Biochemist: An arginine, long and positively charged, sits on the target strand that this 67-residue minibinder lies against. The target is a probable bacterial acyltransferase.

Target sequence: MLRSEPEKRSDGRLNARAHLIRLADPLPLQSGAVLPEVQIACQSYGHLNEARDNAVLVLHGLTSDQHAAGASSGPAGKPGWWDVAIGPGKAIDTDRYFVIVPNVLGGACGTTSPASRNPSTGRPYGLRFPVITLADMARAHAVLLDALGIAKLHATIGGCLGGFQVLEMLASCPARTGKSVIISATARTSAHNTALWAVLRAALMSDPNWRGGDYYDGPSPSDGLGLLAMTGALFWMSRETLENKFGVAPMSGVPRYTMEPDFAVEQFLNSVKGNASKGRLDANSLIYLTRAIDYFDLARDAGTLEQALKGVQDPVLLVSYASDWRYPVEEMDRIAQALPTGVLHRHLTLDSAMGHGAFLYEFESLSPALSEFLR

Starting binder: SVKFIFEYTQEELDKFADEYIELAKIRKASNGGKDFAPENQKRYDELYEILKNGGEIRDYQRYVNQL

Co-folded model of the target and the binder:
């Protein structure tokens, strides 16, 4: 149970809390495998009201964690990944809502993952971790809500991998989700995205330090992680943004005819590689989470998307970006068309040069619609 | 059913992070950890797990590795 009254920060701002919860029972997985010991880490912001009906679940993407808002103090502190959206008076208003951000099942920030101790061996799972799916992630979220005594959320919000998690919850526990906001997502992955992840997993597995997934007692596979991050940055940003930000001419104004970096975008990518190589991400977690994306198809078990979404009753906001070449606008139209007759919904298509990352880096365009929809 | 392992405010995590950073400095000064006292190592490992599960260890670990 949550404490009755969380302590305020000394500066009187965001009432952030960190939680670690352990499941009493093993967690059965969609594959038929079982995780014998599961824990869930999350951050929360604001206060749960007495009716327990003001909770908002925010689900993070592939390379994030439960630290969505506020800055950690000290010399290393940085704002959370969606700080522009979450806080007092912001679109996700912590003066009104109790905001919950779990670290995803398979994520490496406290929730059970390939980095966790395998009870059978006493060592990290590595590749002995079972394959997990988006449905398994949604089930873990439902268990978290049960632990917090939340029968029904006010809203469930996520982009990219977080958006897939919202969709899985709409399919598996539609009575719990409240209003749903799905950003930059699709109801099933594509061959294009599967190919991208296959190449990036190959890059990780080709790093000599990856060692079959058994690297936790030695050097991390930082070269593979760096290449994954560079390639990810290339597919996150639109072509227009890359040209506007970095230009097309050599940095000095004339070619130097060298294999050393000669273009601004190369310097940017070297910076991305350098930051990723400092051990910020767990390679096995990325392998497992991207495999979960590969298997994502909301309609697979139900037969059709309409059947998968048949239980949805609460309003749905679908958000897409015209410049997002990873998740085309048409995929959100398919979701909208599959919602049951009478479900209040809106498909908001926004223009941004930022592409797939626009909901994080150009939040201004989304903020008014999100704020109005949550009220 | 479930069991809560911990629940900490951000202010409490910030105090744990300060302690972790101070122990990291002591650890570095103790022959790179080879002469780090066992009770300090135990506390250091505890703080690591608290900060990891709190969602903030990656920022503090980056800082500590550059001391």
């Amino acid at each position: 149970m949550l404490r009755s009254e969380p302590e305020k920060r000394s500066d009187g701002r965001l009432n952030a809390r960190a939680h670690l919860i352990r499941l009493a029972d093993p967690l059965p997985l969609q594959s038929g495998a079982v995780l014998p010991e599961v824990q869930i880490a999350c951050q929360s912001y604001g206060h749960l009201n007495e009716a327990r009906d003001n909770a908002v679940l925010v689900l993070h993407g592939l390379t994030s964690d439960q630290h969505a808002a506020g800055a950690s103090s000290g010399p290393a502190g940085k704002p959370g990944w969606w700080d522009v959206a979450i806080g007092p008076g912001k679109a996700i208003d912590t003066d009104r809502y109790f905001v919950i951000v779990p670290n995803v099942l398979g994520g490496a920030c406290g929730t059970t993952s390939p980095a966790s101790r395998n009870p059978s061996t006493g060592r990290p799972y590595g590749l002995r971790f079972p394959v997990i799916t988006l449905a398994d992630m949604a089930r873990a979220h439902a268990v978290l809500l049960d632990a917090l005594g939340i029968a029904k959320l006010h809203a469930t919000i996520g982009g990219c991998l977080g958006g897939f998690q919202v969709l899985e919850m709409l399919a598996s526990c539609p009575a719990r989700t409240g209003k749903s906001v799905i950003i930059s997502a699709t109801a099933r992955t594509s061959a294009h995205n599967t190919a991208l992840w296959a190449v990036l997993r190959a890059a990780l597995m080709s790093d000599p330090n990856w060692r079959g997934g058994d690297y936790y007692d030695g050097p991390s596979p930082s070269d593979g992680l760096g290449l994954l991050a560079m390639t990810g940055a290339l597919f996150w940003m639109s072509r227009e943004t890359l040209e506007n930000k970095f230009g097309v001419a050599p940095m000095s104004g004339v070619p130097r005819y060298t294999m050393e970096p000669d273009f601004a975008v190369e310097q940017f990518l070297n910076s991305v590689k350098g930051n990723a190589s400092k051990g910020r991400l767990d390679a096995n977690s990325l392998i497992y989470l991207t495999r979960a994306i590969d298997y994502f198809d909301l309609a697979r078990d139900a037969g059709t998307l309409e059947q998968a979404l048949k239980g949805v009753q609460d309003p749905v906001l679908l958000v897409s970006y015209a410049s997002d070449w990873r998740y085309p606008v048409e995929e959100m139209d398919r979701i909208a068309q599959a919602l049951p007759t009478g479900v209040l919904h809106r498909h908001l298509t926004l223009d941004s040069a930022m592409g797939h990352g626009a909901f994080l880096y150009e939040f201004e365009s989304l903020s008014p619609a999100l704020s109005e929809f949550l009220r | 059913s479930v069991k809560f392992i911990f629940e900490y405010t951000q202010e409490e995590l910030d105090k744990f992070a300060d302690e972790y950073i101070e122990l990291a400095k002591i650890r570095k000064a103790s022959n790179g950890g080879k002469d780090f006292a066992p009770e300090n190592q135990k506390r250091y490992d505890e703080l690591y797990e608290i900060l990891k599960n709190g969602g903030e260890i990656r920022d503090y670990q980056r800082y500590v590795n550059q001391l």

How do they meet?

Structural biologist: The structures and the effects on binding are all computed, not measured. That arginine is the target's R22. The binder's first strand pairs with the target's backbone from A18 to A24, while its helices reach target loops around S73 and R280.

Biochemist: Is the T9D variant predicted to be the better binder?

Structural biologist: Yes, predicted better, so it becomes the parent for further swaps. Both side chains rest against target R17 from the binder's strand. A negative charge may suit that arginine, though no salt bridge appears.

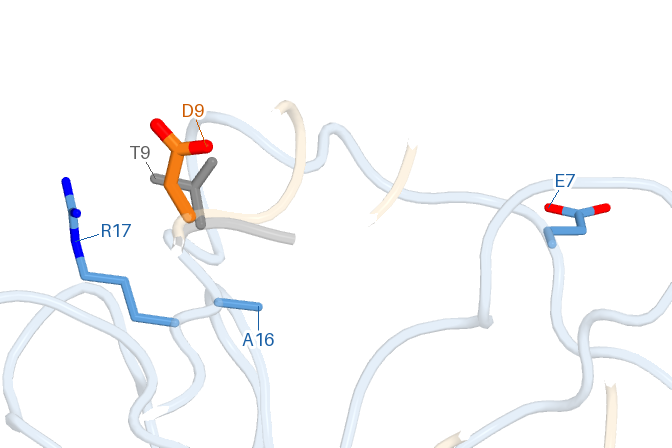
T9D near target E7, A16 and R17, with the old side chain gray, the new one orange and target residues blue. Here and below, any dashes link polar atoms that lie close in one sampled model; some don't hold up in repeat predictions, and the text doesn't count them.

Biochemist: After F6H, does it bind more or less avidly?

Structural biologist: Less avidly, by prediction, so the parent stays. Binder F6 lies across target A18, H19 and L20. Histidine keeps the backbone pairing but touches only L20, so it may fit this stretch less well.

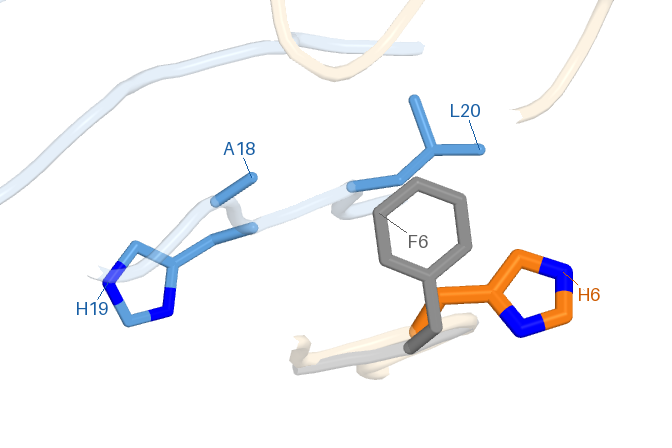
F6H beside target A18, H19 and L20.

Biochemist: Is the variant with F4E, D9T and G54F going to bind worse?

Structural biologist: No, it is predicted to bind better and becomes the parent. The pose shifts. Binder position 4 leaves the target's hydrophobic I21, A147 and L148 for backbone pairing and a salt bridge with R22. The restored T9 makes little contact. In the binder's second helix, F54 covers target A18, H19 and L20, and its backbone hydrogen bond moves from target Q43 to Q66. The charge pair and added ring plausibly help, but neither is isolated.

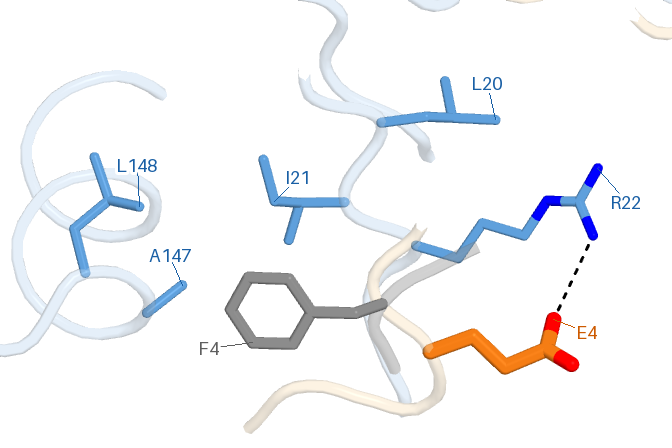
F4E with target L20, I21, R22, A147 and L148.

Biochemist: How do N53D, F54H and R58H alter recognition of the target?

Structural biologist: Predicted recognition is about unchanged, and the parent stays. Binder D53 keeps the hydrogen bond to target Q39 and adds a salt bridge to R22, while binder H54 preserves the phenylalanine's contacts. In the binder's third helix, H58 loses the arginine's bonds to target D282 and the R280 backbone. Gains and losses may cancel, or each may matter little.

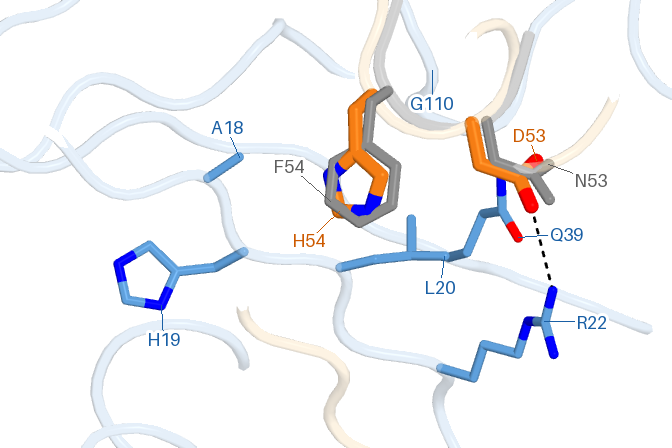
F54H and N53D among target A18, H19, L20, R22 and Q39.

Biochemist: Is R58S alone predicted to make a better binder?

Structural biologist: No, predicted comparable, so it isn't kept. Serine only grazes target G279 and R280, giving up the salt bridge to D282 and the bond to R280's backbone. Those interactions apparently contribute little overall.

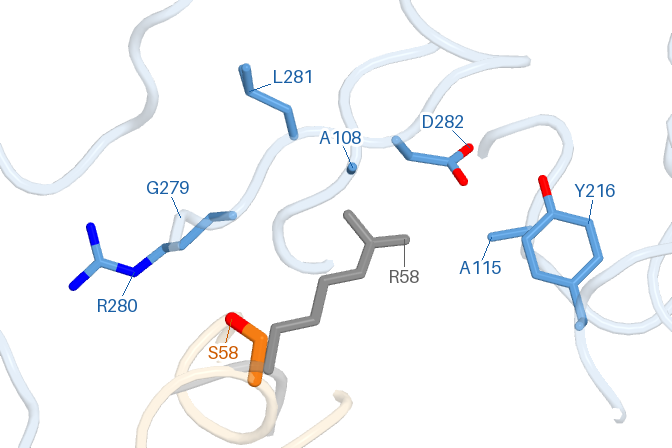
R58S near target G279, R280, L281 and D282.

Biochemist: After V2L, E4W and T9H, is binding more or less avid?

Structural biologist: Far less avid in the prediction, and the swaps are dropped. Binder V2 nestles against target I21 and A147, whereas L2 takes over binder S1's backbone pairing with target A24. Binder W4 still lies along target R22 but cannot form the salt bridge, and binder H9 gains a hydrogen bond to target R17. The slipped strand end and lost charge pair may outweigh that gain.

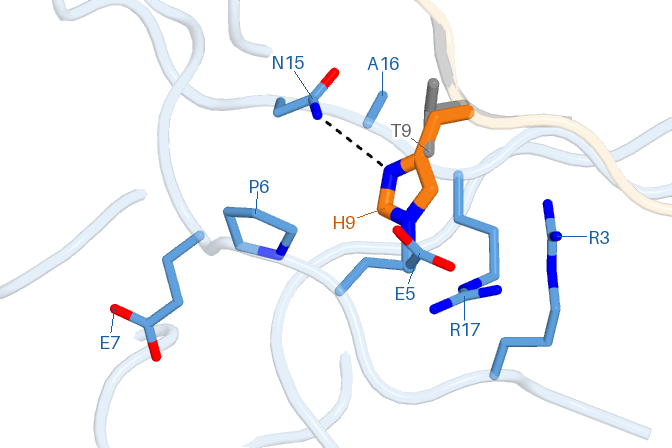
T9H near target R3, E5, N15, A16 and R17.

Biochemist: Will the variant with S1W, F54T and Y60M bind worse?

Structural biologist: No, it is expected to bind about equally, leaving the parent in place. At the binder's tip, W1 keeps its pairing and adds contact with target D146. Binder T54 retains target A18, loses H19 and L20, and adds a backbone bond to H67. Binder M60 still touches target G74 but loses the hydrogen bond there and the contact with P75. Neither original ring seems essential in this combination.

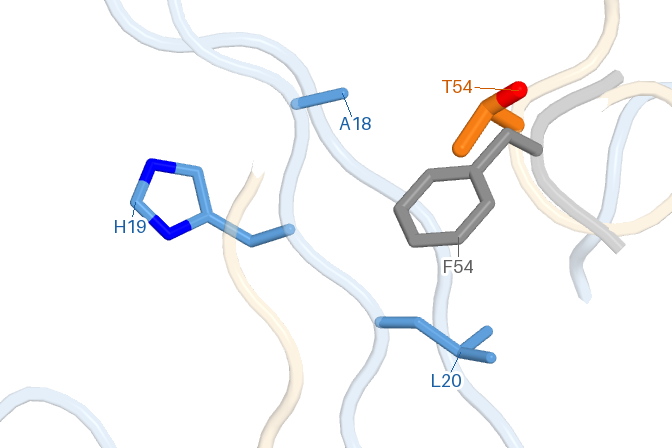
F54T beside target A18, H19 and L20.

Biochemist: What do I5V, E56G and R62T do to recognition?

Structural biologist: Predicted recognition worsens, so the parent stays. Binder V5 meets target I21 just as isoleucine does. In the binder's third helix, G56 loses the glutamate's hydrogen bonds to target H67 and S73, and T62 loses the arginine's bond to the backbone of target K278. Glycine can also loosen a helix, so I suspect E56G, though the swaps aren't separated.

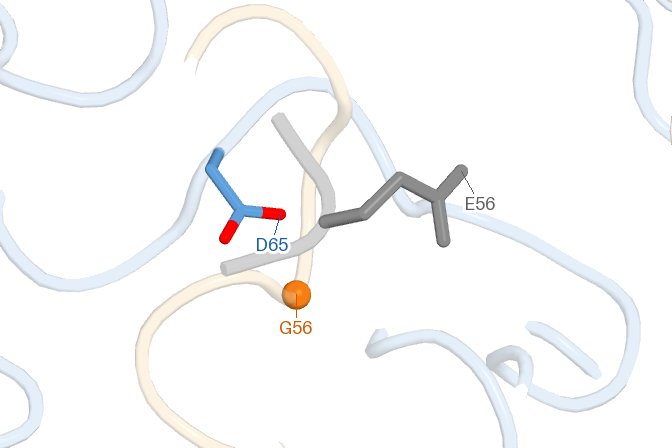
E56G near target D65, with the old binder laid onto the new pose.

Biochemist: Is the N53F variant predicted to bind better?

Structural biologist: No, predicted far worse, and it isn't kept. Binder N53 touches target L20 and hydrogen-bonds to Q39. Phenylalanine keeps only the L20 contact, while binder F54 loses its bond to target Q66 and binder R58 loses its hold on target R280. A bulky ring probably disturbs the seating of this whole region.

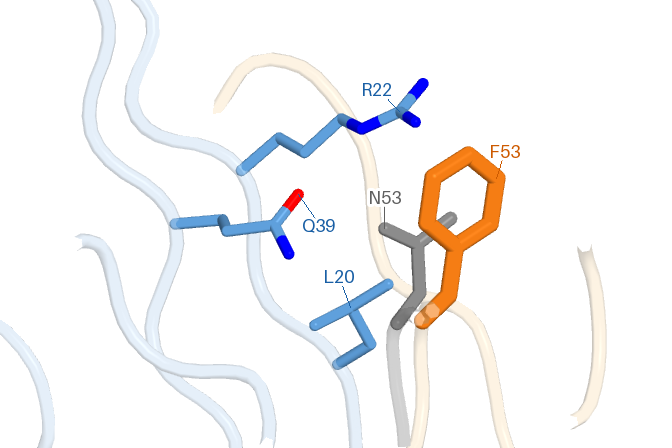
N53F with target L20, R22 and Q39.

Biochemist: With F6I, Y60V and R62Q, does it bind more or less avidly?

Structural biologist: More avidly, as modelled, and this becomes the parent. Binder I6 keeps the backbone pairing and side-chain contact with target L20 but no longer touches R22. Binder V60 and Q62 largely let go of the target around G74 and K278. Meanwhile, binder Q10 and D14 gain hydrogen bonds to target S73, and binder I21 meets target P75. Isoleucine suits strands, and smaller side chains may let the first helix settle closer, but no single swap can take the credit.

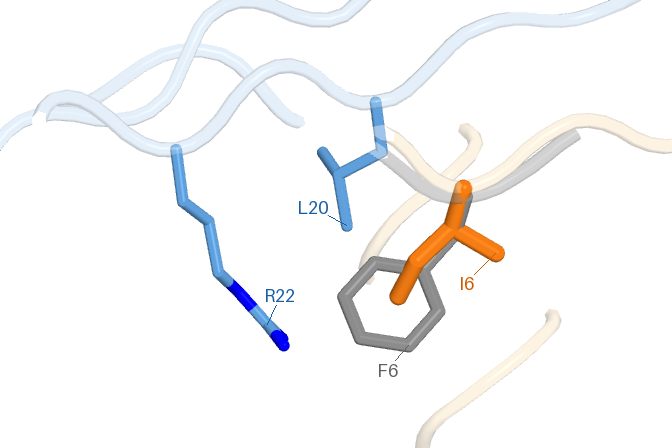
F6I beside target L20 and R22.

Biochemist: Is the variant with E4Q, I6Q and R58E going to bind worse?

Structural biologist: No, about equally by prediction, so the parent stays. Binder Q4 and Q6 both hydrogen-bond to target R22, perhaps offsetting the lost salt bridge and L20 side-chain contact, and their backbone pairing holds. Binder E58 still touches target R280 but loses the bonds to that loop's backbone.

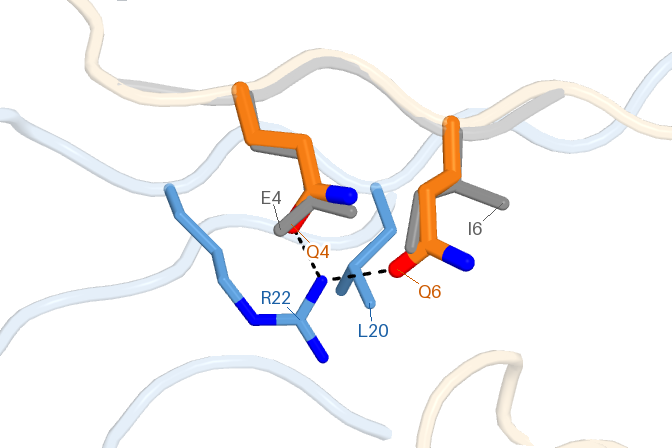
I6Q and E4Q beside target L20 and R22.

Biochemist: How do V2R, D59N and Y63V alter recognition?

Structural biologist: Modelled recognition worsens, and none is carried forward. Like leucine, arginine at binder position 2 leaves target I21 and A147 and pairs with A24. In the binder's third helix, neutral N59 loses the salt bridge to target R280, and V63 scarcely reaches target P75. Any of these losses could contribute.

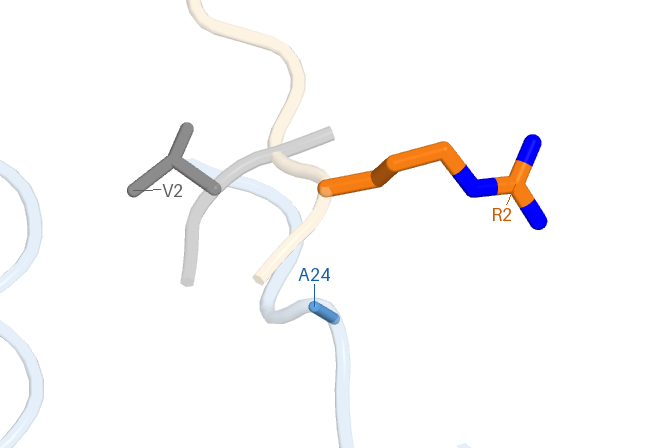
V2R near target A24, with the old binder laid onto the new pose.

Biochemist: Are Y8L, N53Y and D59N predicted to give a better binder?

Structural biologist: No, predicted far worse. Binder L8 keeps the strand pairing with target A18, but N59 again loses the salt bridge, and Y53 loses the bond to target Q39. Binder F54's bond to target Q66 also goes. The resemblance to N53F suggests that the ring at position 53 is the main problem.

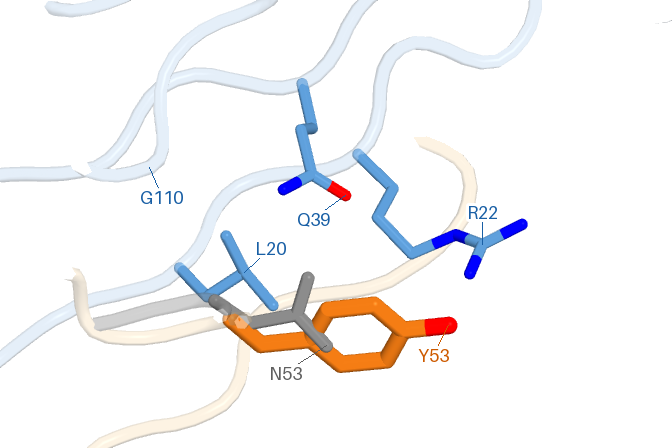
N53Y with target L20, R22, Q39 and G110.

Biochemist: Which design ranks highest overall?

Structural biologist: The one carrying F4E, F6I, G54F, Y60V and R62Q, with position 9 back to threonine. It is predicted to bind far better than the start, and its interface is modelled with confidence.

Its sequence: SVKEIIEYTQEELDKFADEYIELAKIRKASNGGKDFAPENQKRYDELYEILKNFGEIRDVQQYVNQL

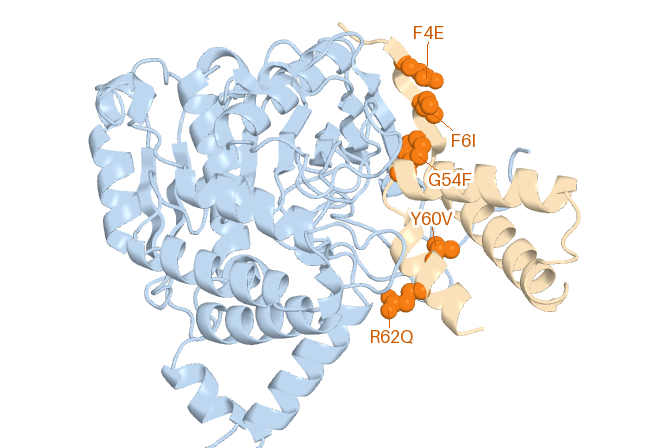
The whole final complex, with the target pale blue, the binder pale orange and side chains that differ from the start as orange spheres.

Biochemist: What does this target want from a binder?

Structural biologist: The predictions favor a strand paired along target A18 to A24, with binder V2 against target I21 and A147, and glutamate or glutamine at position 4 facing target R22. Binder position 6 takes isoleucine, or glutamine in combination, while histidine fares worse than phenylalanine. Aspartate at position 9 helps in the starting design, but the best design does without it.

In the binder's helices, the clearest preference is a small polar residue at 53 that bonds to target Q39. Phenylalanine at 54 covers the target strand, although histidine and threonine are tolerated alongside other swaps, and position 58 is permissive. On the weaker evidence of combined swaps, the predictions favor keeping binder E56 for target H67 and S73, and binder D59 for target R280. They argue against longer side chains at position 2 and, above all, an aromatic ring at 53.